The starting design is an 88-residue minibinder set against a largely helical face of a bacterial 4-carboxymuconolactone decarboxylase.

Target sequence: MNDVLKMGYEVVNDMLGPEAVAGMKAAADSDEFGGEIGELAVQYAFGTLWSREGLGRRERSLVTLGILIALRATEELHYHFPIALKNGVTRKELEEVVYHASGYAGFPAAASARQIARQILDKAG

Starting binder sequence: SEEVRQEFIRFLSDPRKRRAIDDVFIPGRGMFPFRMWSRHMISGSPAAPKVTAVALATMRRLRAELKLTPEQREALDELISIAERYLQ

Predicted structure:
């Protein structure tokens, strides 16, 4: 495993936990169409971009949430809301992210993000 | 087998079982492996056996470590059985 990919899995472990790492590794060994996409994301997003010093993980989470809300990337929001909490974004700040996004990404995108955040925050305790 | 995969899909469609399991699999505690497993079982992915093995290991750990209500325990034990049979 190359050093950047190894760093990426360490970042995933920090932000999502060891079972997420195991799941991503299991999925990456498949021969299915696009089966390597998760490991490319681990290497290039988590191992490279999230590891850069110029912007902290908290701030990267805020940027990432805004982009994912605008893209309507609902599956990715299921794990980026928990990541944001782990990176120090508060529940109140996540609420403000949803409100702020409504003005720039539109109310349907913000409503979808609100629904996912409620499910996660209500269960995260 | 396809029959076991369909049994899993029926589990996901039962609101009582879903609510019970959603309280077990929370962020930082099995949610991500469960979502990964669900997607691969629903799609019939060639990776489903390996992802099932990861989910099974996660569920066995949580079963041993958590204080579960009877409803949570029953739902989790059903998923463990499904995973075990899928891998056979």

The binder's second helix lies against target Pro82, Ile120 and Lys123. Its third helix rests Phe32 on target Ala20, Met24 and Tyr79, and points two arginines at target Glu75. The following loop meets target Glu32, and the fourth helix runs along the target from Glu19 to Ala27. All structures and outcomes here are computed, not measured. Each step applies one or more swaps to the current lead, the best design so far.

## Step 1: Pro33 to Arg

Binder Pro33, in the third helix, rests against target Glu19. After the swap to Arg, predicted binding deteriorates sharply, and the starting design remains the lead.

The variant has no reliable placement on the target. Arginine beside glutamate looks attractive on paper, but this spot may have little tolerance for a large polar side chain.

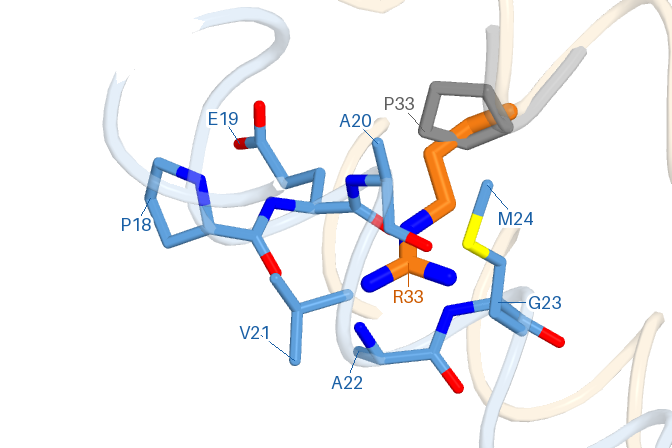
Pro33 to Arg, laid onto the earlier design's pose, with the old side chain in gray, the new one in orange and target residues Pro18 through Met24 in blue. Each close-up shows one of several predicted models, with close polar atoms joined by dashes; the description keeps to bonds found in a majority of the models.

## Step 2: Asp23 to His

Binder Asp23, in the second helix, forms a salt bridge with target Lys123. The prediction places the His variant below the current lead, so Asp23 stays.

How this variant sits is uncertain. Histidine lacks aspartate's negative charge, so a lost attraction to the lysine is a plausible cause.

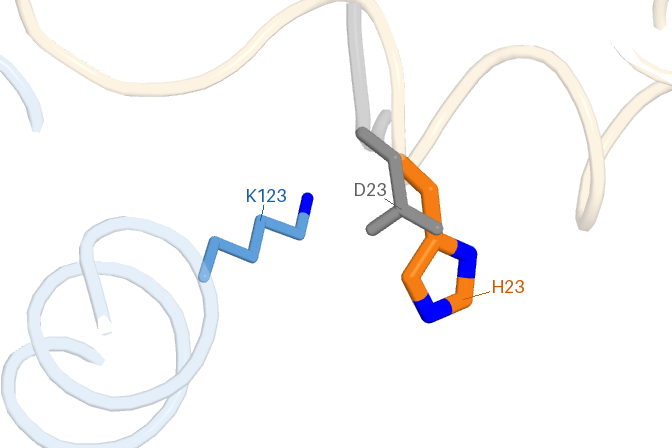
Asp23 to His, with target Lys123.

## Step 3: Arg29 to Gly

Binder Arg29 lies in the loop between the second and third helices and has no lasting contact with the target. With Gly in its place, binding is predicted to go up, and this variant becomes the current lead.

Gly29 makes no lasting contact either, but other residues shift. Binder Ile26 gains target Ile120, binder Met36 and Val54 both reach target Gly23, and binder Pro27 leaves target Pro82. Glycine allows backbone angles that other residues resist, which may let the helices settle more comfortably.

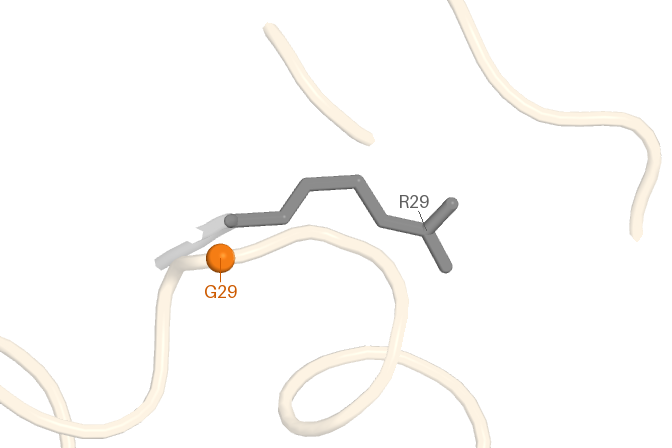
Arg29 to Gly, with no target residue near enough to be drawn.

## Step 4: Asp23 to Leu and Arg39 to Tyr

Binder Asp23 pairs with target Lys123, while Arg39, in the binder's third helix, forms a salt bridge with target Glu75 and a hydrogen bond with target Tyr79. In short, the predicted result is much worse, and neither swap is kept.

No dependable bound arrangement emerges. Removing the charges from two salt bridges is the likely problem, though the cost of each cannot be separated.

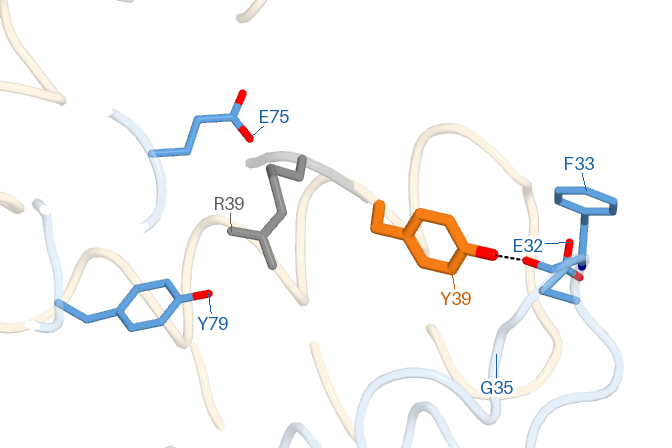
Arg39 to Tyr, with target residues including Glu32, Glu75 and Tyr79.

## Step 5: Arg35 to Gln

Binder Arg35, in the third helix, forms a salt bridge with target Glu75, hydrogen bonds to His78 and lies against His78 and Tyr79. With Gln here, the interface is expected to become weaker, so Arg35 stays.

Gln35 only grazes those target residues, although binder Asp23 gains some packing against target Lys123. Glutamine can form hydrogen bonds, but it seems to lack the reach and charge that suit this patch.

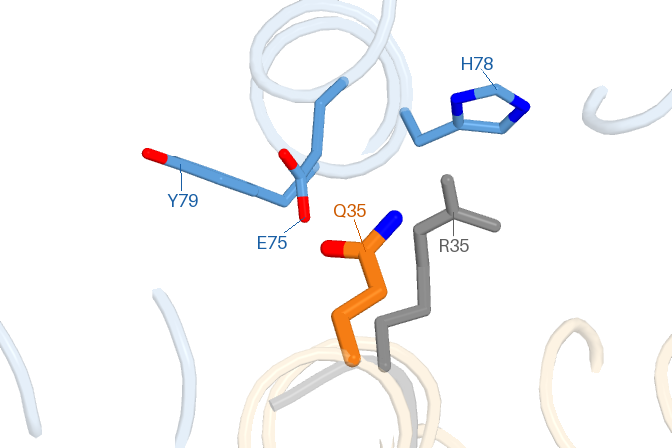
Arg35 to Gln, with target Glu75, His78 and Tyr79.

## Step 6: Pro46 to Lys

Binder Pro46, in the loop before the fourth helix, leans on target Glu32. The swap to Lys is predicted to leave the binder holding less tightly, and it is dropped.

Lys46 still touches Glu32 and adds a salt bridge to target Asp31, so the contacts do not explain the loss. Perhaps proline's stiffening of the loop is worth more than a charge pair that must compete with water.

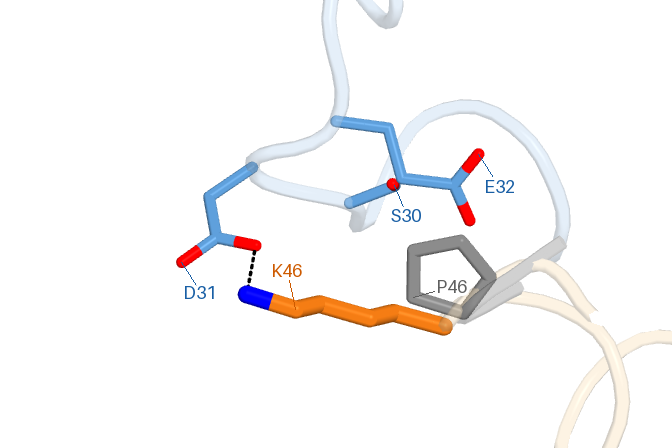
Pro46 to Lys, with target Ser30, Asp31 and Glu32.

## Step 7: Pro33 to Leu and Ile42 to Glu

Both positions are in the binder's third helix, where Pro33 touches target Glu19 and Ile42 has no consistent target partner. Predicted binding improves greatly, and both swaps enter the current lead.

Leu33 touches the same glutamate, Glu42 finds no consistent partner, and binder Val54 loses target Gly23, none of which accounts for the gain. Leucine may offer a better nonpolar fit or a more regular helix, and glutamate may suit a position away from the target. Since the swaps arrive together, neither can take the credit alone.

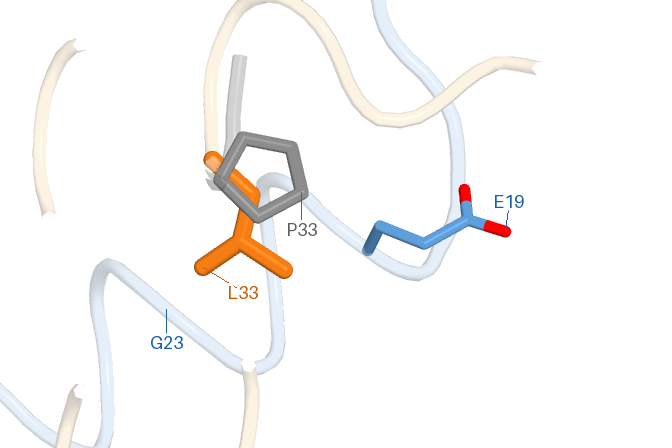
Pro33 to Leu, with target Glu19 and Gly23.

## Step 8: Ile26 to Glu

Binder Ile26, in the second helix, now rests on target Lys123 and Ala124. The prediction puts the Glu variant about level with the current lead, which keeps Ile26.

Glu26 comes near the like charge of target Glu19. The salt bridge from binder Asp23 to target Lys123 disappears, as does the contact of binder Phe32 with target Leu16. Binder Gly29, however, gains a hydrogen bond between its backbone and that of Leu16, which may help offset the losses.

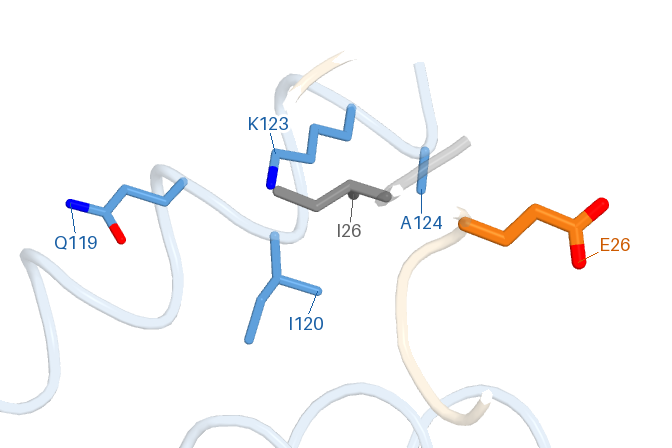
Ile26 to Glu, with target Gln119, Ile120, Lys123 and Ala124.

## Step 9: Met36 to Ile

Binder Met36, in the third helix, covers target Gly23 and Met24. If Ile replaces it, binding is expected to go down, so Met36 stays.

Ile36 touches the same residues, leaving no obvious explanation. Isoleucine branches close to the backbone, and may mold to the target's helix less well than flexible methionine.

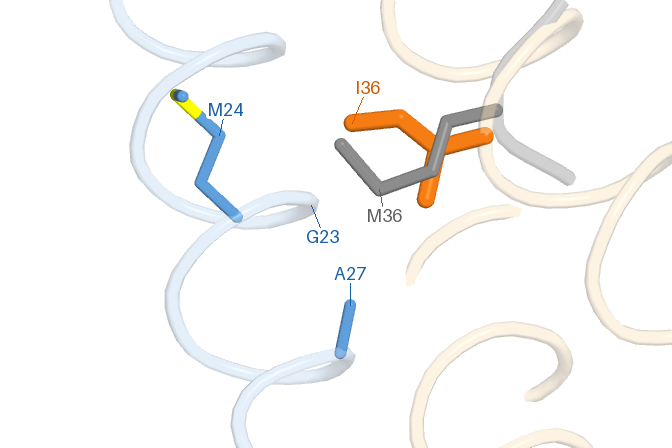
Met36 to Ile, with target Gly23, Met24 and Ala27.

## Step 10: Arg35 to Lys and Thr58 to Lys

Binder Arg35 engages target Glu75 and His78, and Thr58, in the binder's fourth helix, touches target Glu19. In a word, the prediction is worse, and both swaps are set aside.

Lys35 keeps the Glu75 salt bridge and still lies against His78, but loses the hydrogen bond. Lys58 adds a salt bridge to target Glu19, while binder Ile26 slips off target Ala124. Lysine may be a poor substitute for arginine's flat, hydrogen-bonding tip, though either swap could be responsible.

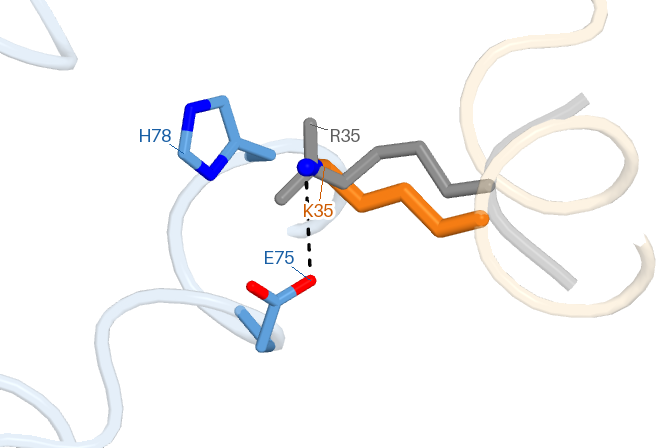
Arg35 to Lys, with target Glu75 and His78.

## Step 11: Leu33 to Lys

Binder Leu33 sits against target Glu19. With Lys here, the modelled interface becomes far weaker, and the current lead keeps Leu33.

The variant cannot be placed with confidence. Lysine now echoes arginine in step 1, suggesting that this position needs nonpolar packing despite the acidic neighbor.

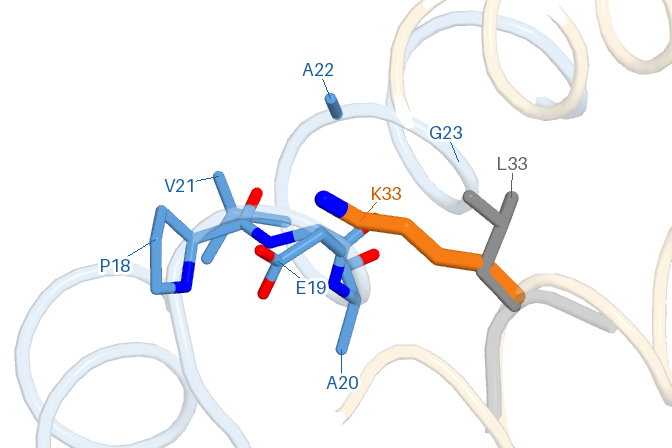
Leu33 to Lys, laid onto the earlier design's pose, with target Pro18 through Gly23.

## Step 12: Arg19 to Glu

Binder Arg19, in the second helix, only brushes target Lys123. The swap to Glu is predicted to leave the binder holding more tightly, and it joins the current lead.

The binder's new Glu19 forms a salt bridge with Lys123, and binder Asp22 also comes to rest against that lysine. Reversing the charge probably turns a mild repulsion into an attraction.

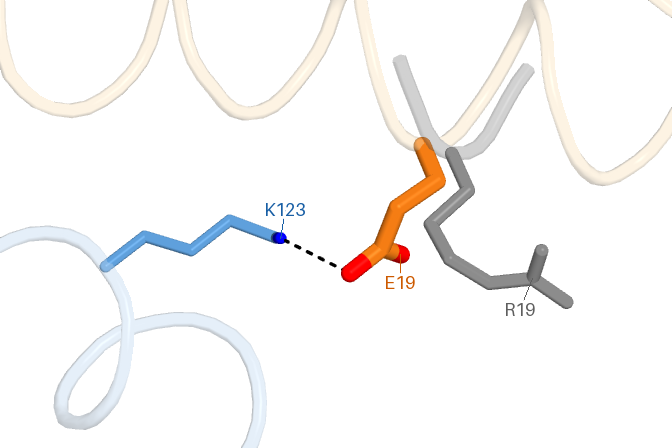
Binder Arg19 to Glu, with target Lys123.

## Step 13: Met31 to Leu

Binder Met31, in the third helix, makes glancing contact with target His78, Tyr79, Pro82 and Ile120. After the swap to Leu, predicted binding remains comparable, and Met31 is retained.

Leu31 skims only His78 and Ile120. Exchanging nonpolar residues of similar size seems to matter little when both are so loosely engaged.

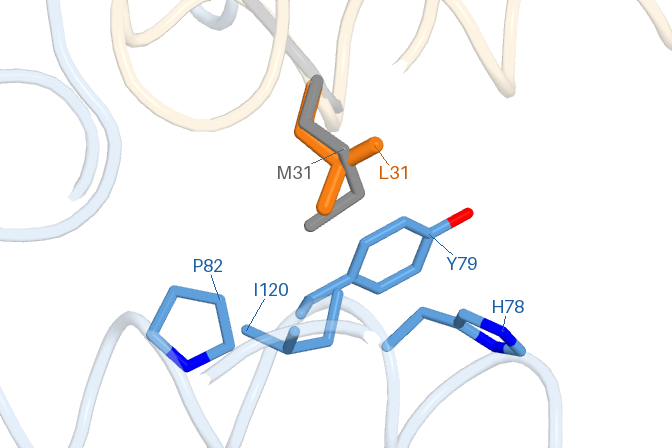
Met31 to Leu, with target His78, Tyr79, Pro82 and Ile120.

## Step 14: His40 to Tyr

Binder His40, also in the third helix, lightly touches target Ala27 and Glu32. Computation ranks the Tyr variant roughly even with the current lead, so His40 stays.

Tyr40 settles against Ala27, but binder Val51 loses target Ala26 and binder Thr58 loses target Glu19. The local gain may be cancelled by looser seating of the fourth helix.

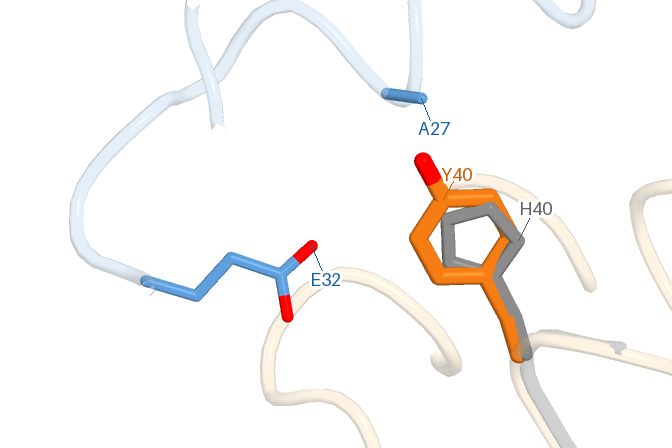
His40 to Tyr, with target Ala27 and Glu32.

## Step 15: Val54 to Arg

Binder Val54, in the fourth helix, lies against target Ala22. With Arg in its place, binding is predicted to fall steeply, and the swap is discarded.

Arg54 still touches Ala22, so the contacts alone do not explain the fall. A long, charged side chain is probably hard to accommodate where two helices meet through small nonpolar residues.

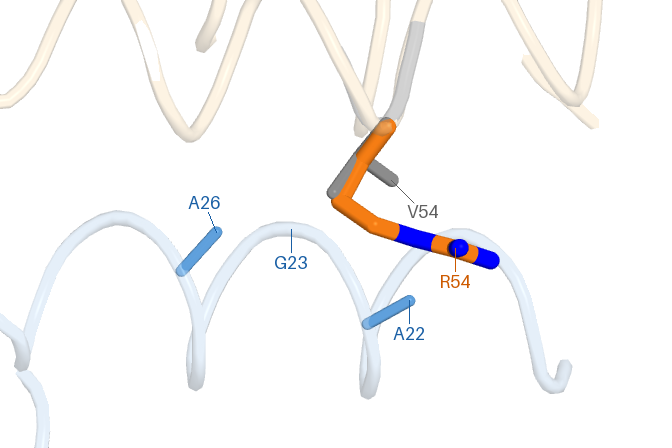
Val54 to Arg, with target Ala22, Gly23 and Ala26.

## Step 16: Gly29 to Lys and Leu33 to His

Binder Gly29 now just grazes target Leu16 and Glu19, and binder Leu33 rests on that same glutamate. The computed verdict on this pair is much worse, and the current lead is unchanged.

There is no trustworthy pose to inspect. Lysine may restrict the loop, and histidine is another sizable polar residue at position 33, but their effects cannot be told apart.

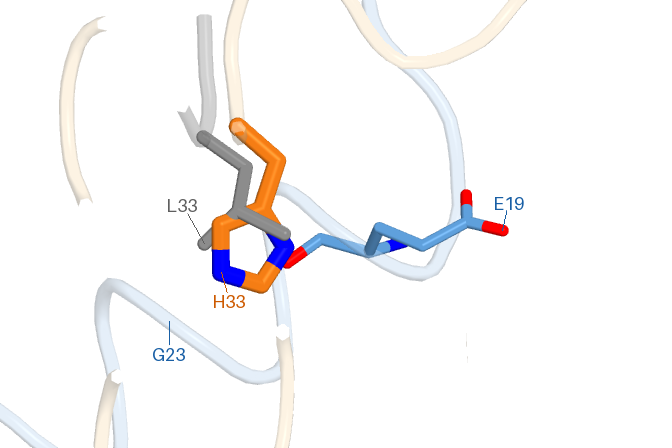
Leu33 to His, with target Glu19 and Gly23.

## Step 17: Met31 to Phe and Arg35 to Phe

Binder Met31 loosely borders target His78, Tyr79, Pro82 and Ile120, while binder Arg35 bonds with target Glu75 and His78. With Phe at both positions, the interface is predicted to weaken, so neither swap is kept.

Phe31 fits against target Leu16, Tyr79 and Pro82. Phe35 touches Glu75 and His78 but forms neither the salt bridge nor the hydrogen bond. That loss plausibly outweighs the added packing, in line with step 5, although Phe31 is not tested alone.

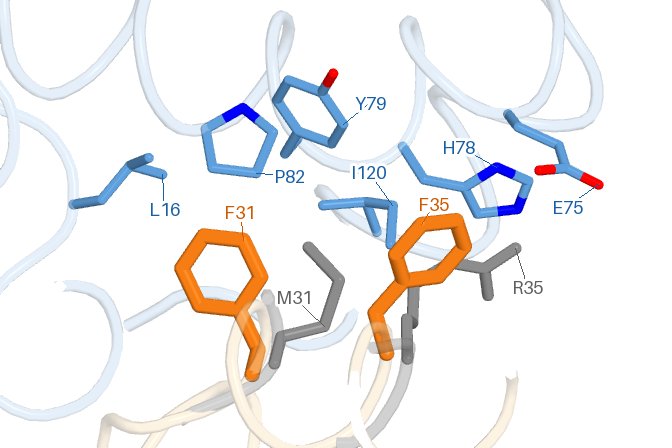
Met31 to Phe and Arg35 to Phe, with target Leu16, Glu75, His78, Tyr79, Pro82 and Ile120.

## The final design

The best design overall is the lead from step 12: SEEVRQEFIRFLSDPRKREAIDDVFIPGGGMFLFRMWSRHMESGSPAAPKVTAVALATMRRLRAELKLTPEQREALDELISIAERYLQ

It carries Arg19 to Glu, Arg29 to Gly, Pro33 to Leu and Ile42 to Glu. Its predicted binding is far better than that of the start, and its interface is modelled with confidence.

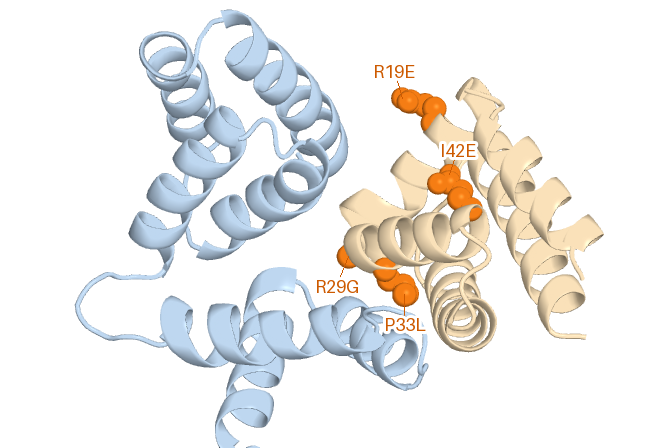
The final complex, with the target in pale blue, the binder in pale orange and the side chains that differ from the start as orange spheres.

## What this target wants

The predictions favor complementary charges at two patches. Target Lys123 suits acidic residues at binder positions 19 and 23. Target Glu75 pairs with binder Arg35 and Arg39, and Arg35 also hydrogen bonds to target His78. Every variant that replaces Asp23, Arg35 or Arg39 ranks lower, though Arg39 changes only alongside Asp23.

Along the target's helix from Glu19 to Ala27, the favored binder surface is mostly nonpolar: leucine at 33, flexible methionine at 36 and compact valine at 54, supported by Phe32 and Val51, which are never varied. In the binder's loops, the predictions prefer glycine at 29 and proline at 46. Glu42 accompanies Leu33, with its own contribution unknown, and positions 26, 31 and 40 tolerate the single swaps tried.

The predictions argue against large polar or positive side chains at binder positions 33 and 54, and against giving up established charge pairs. They also caution against trusting a new salt bridge by itself, since the variants with Lys46 and Lys58 each gain one and still rank lower.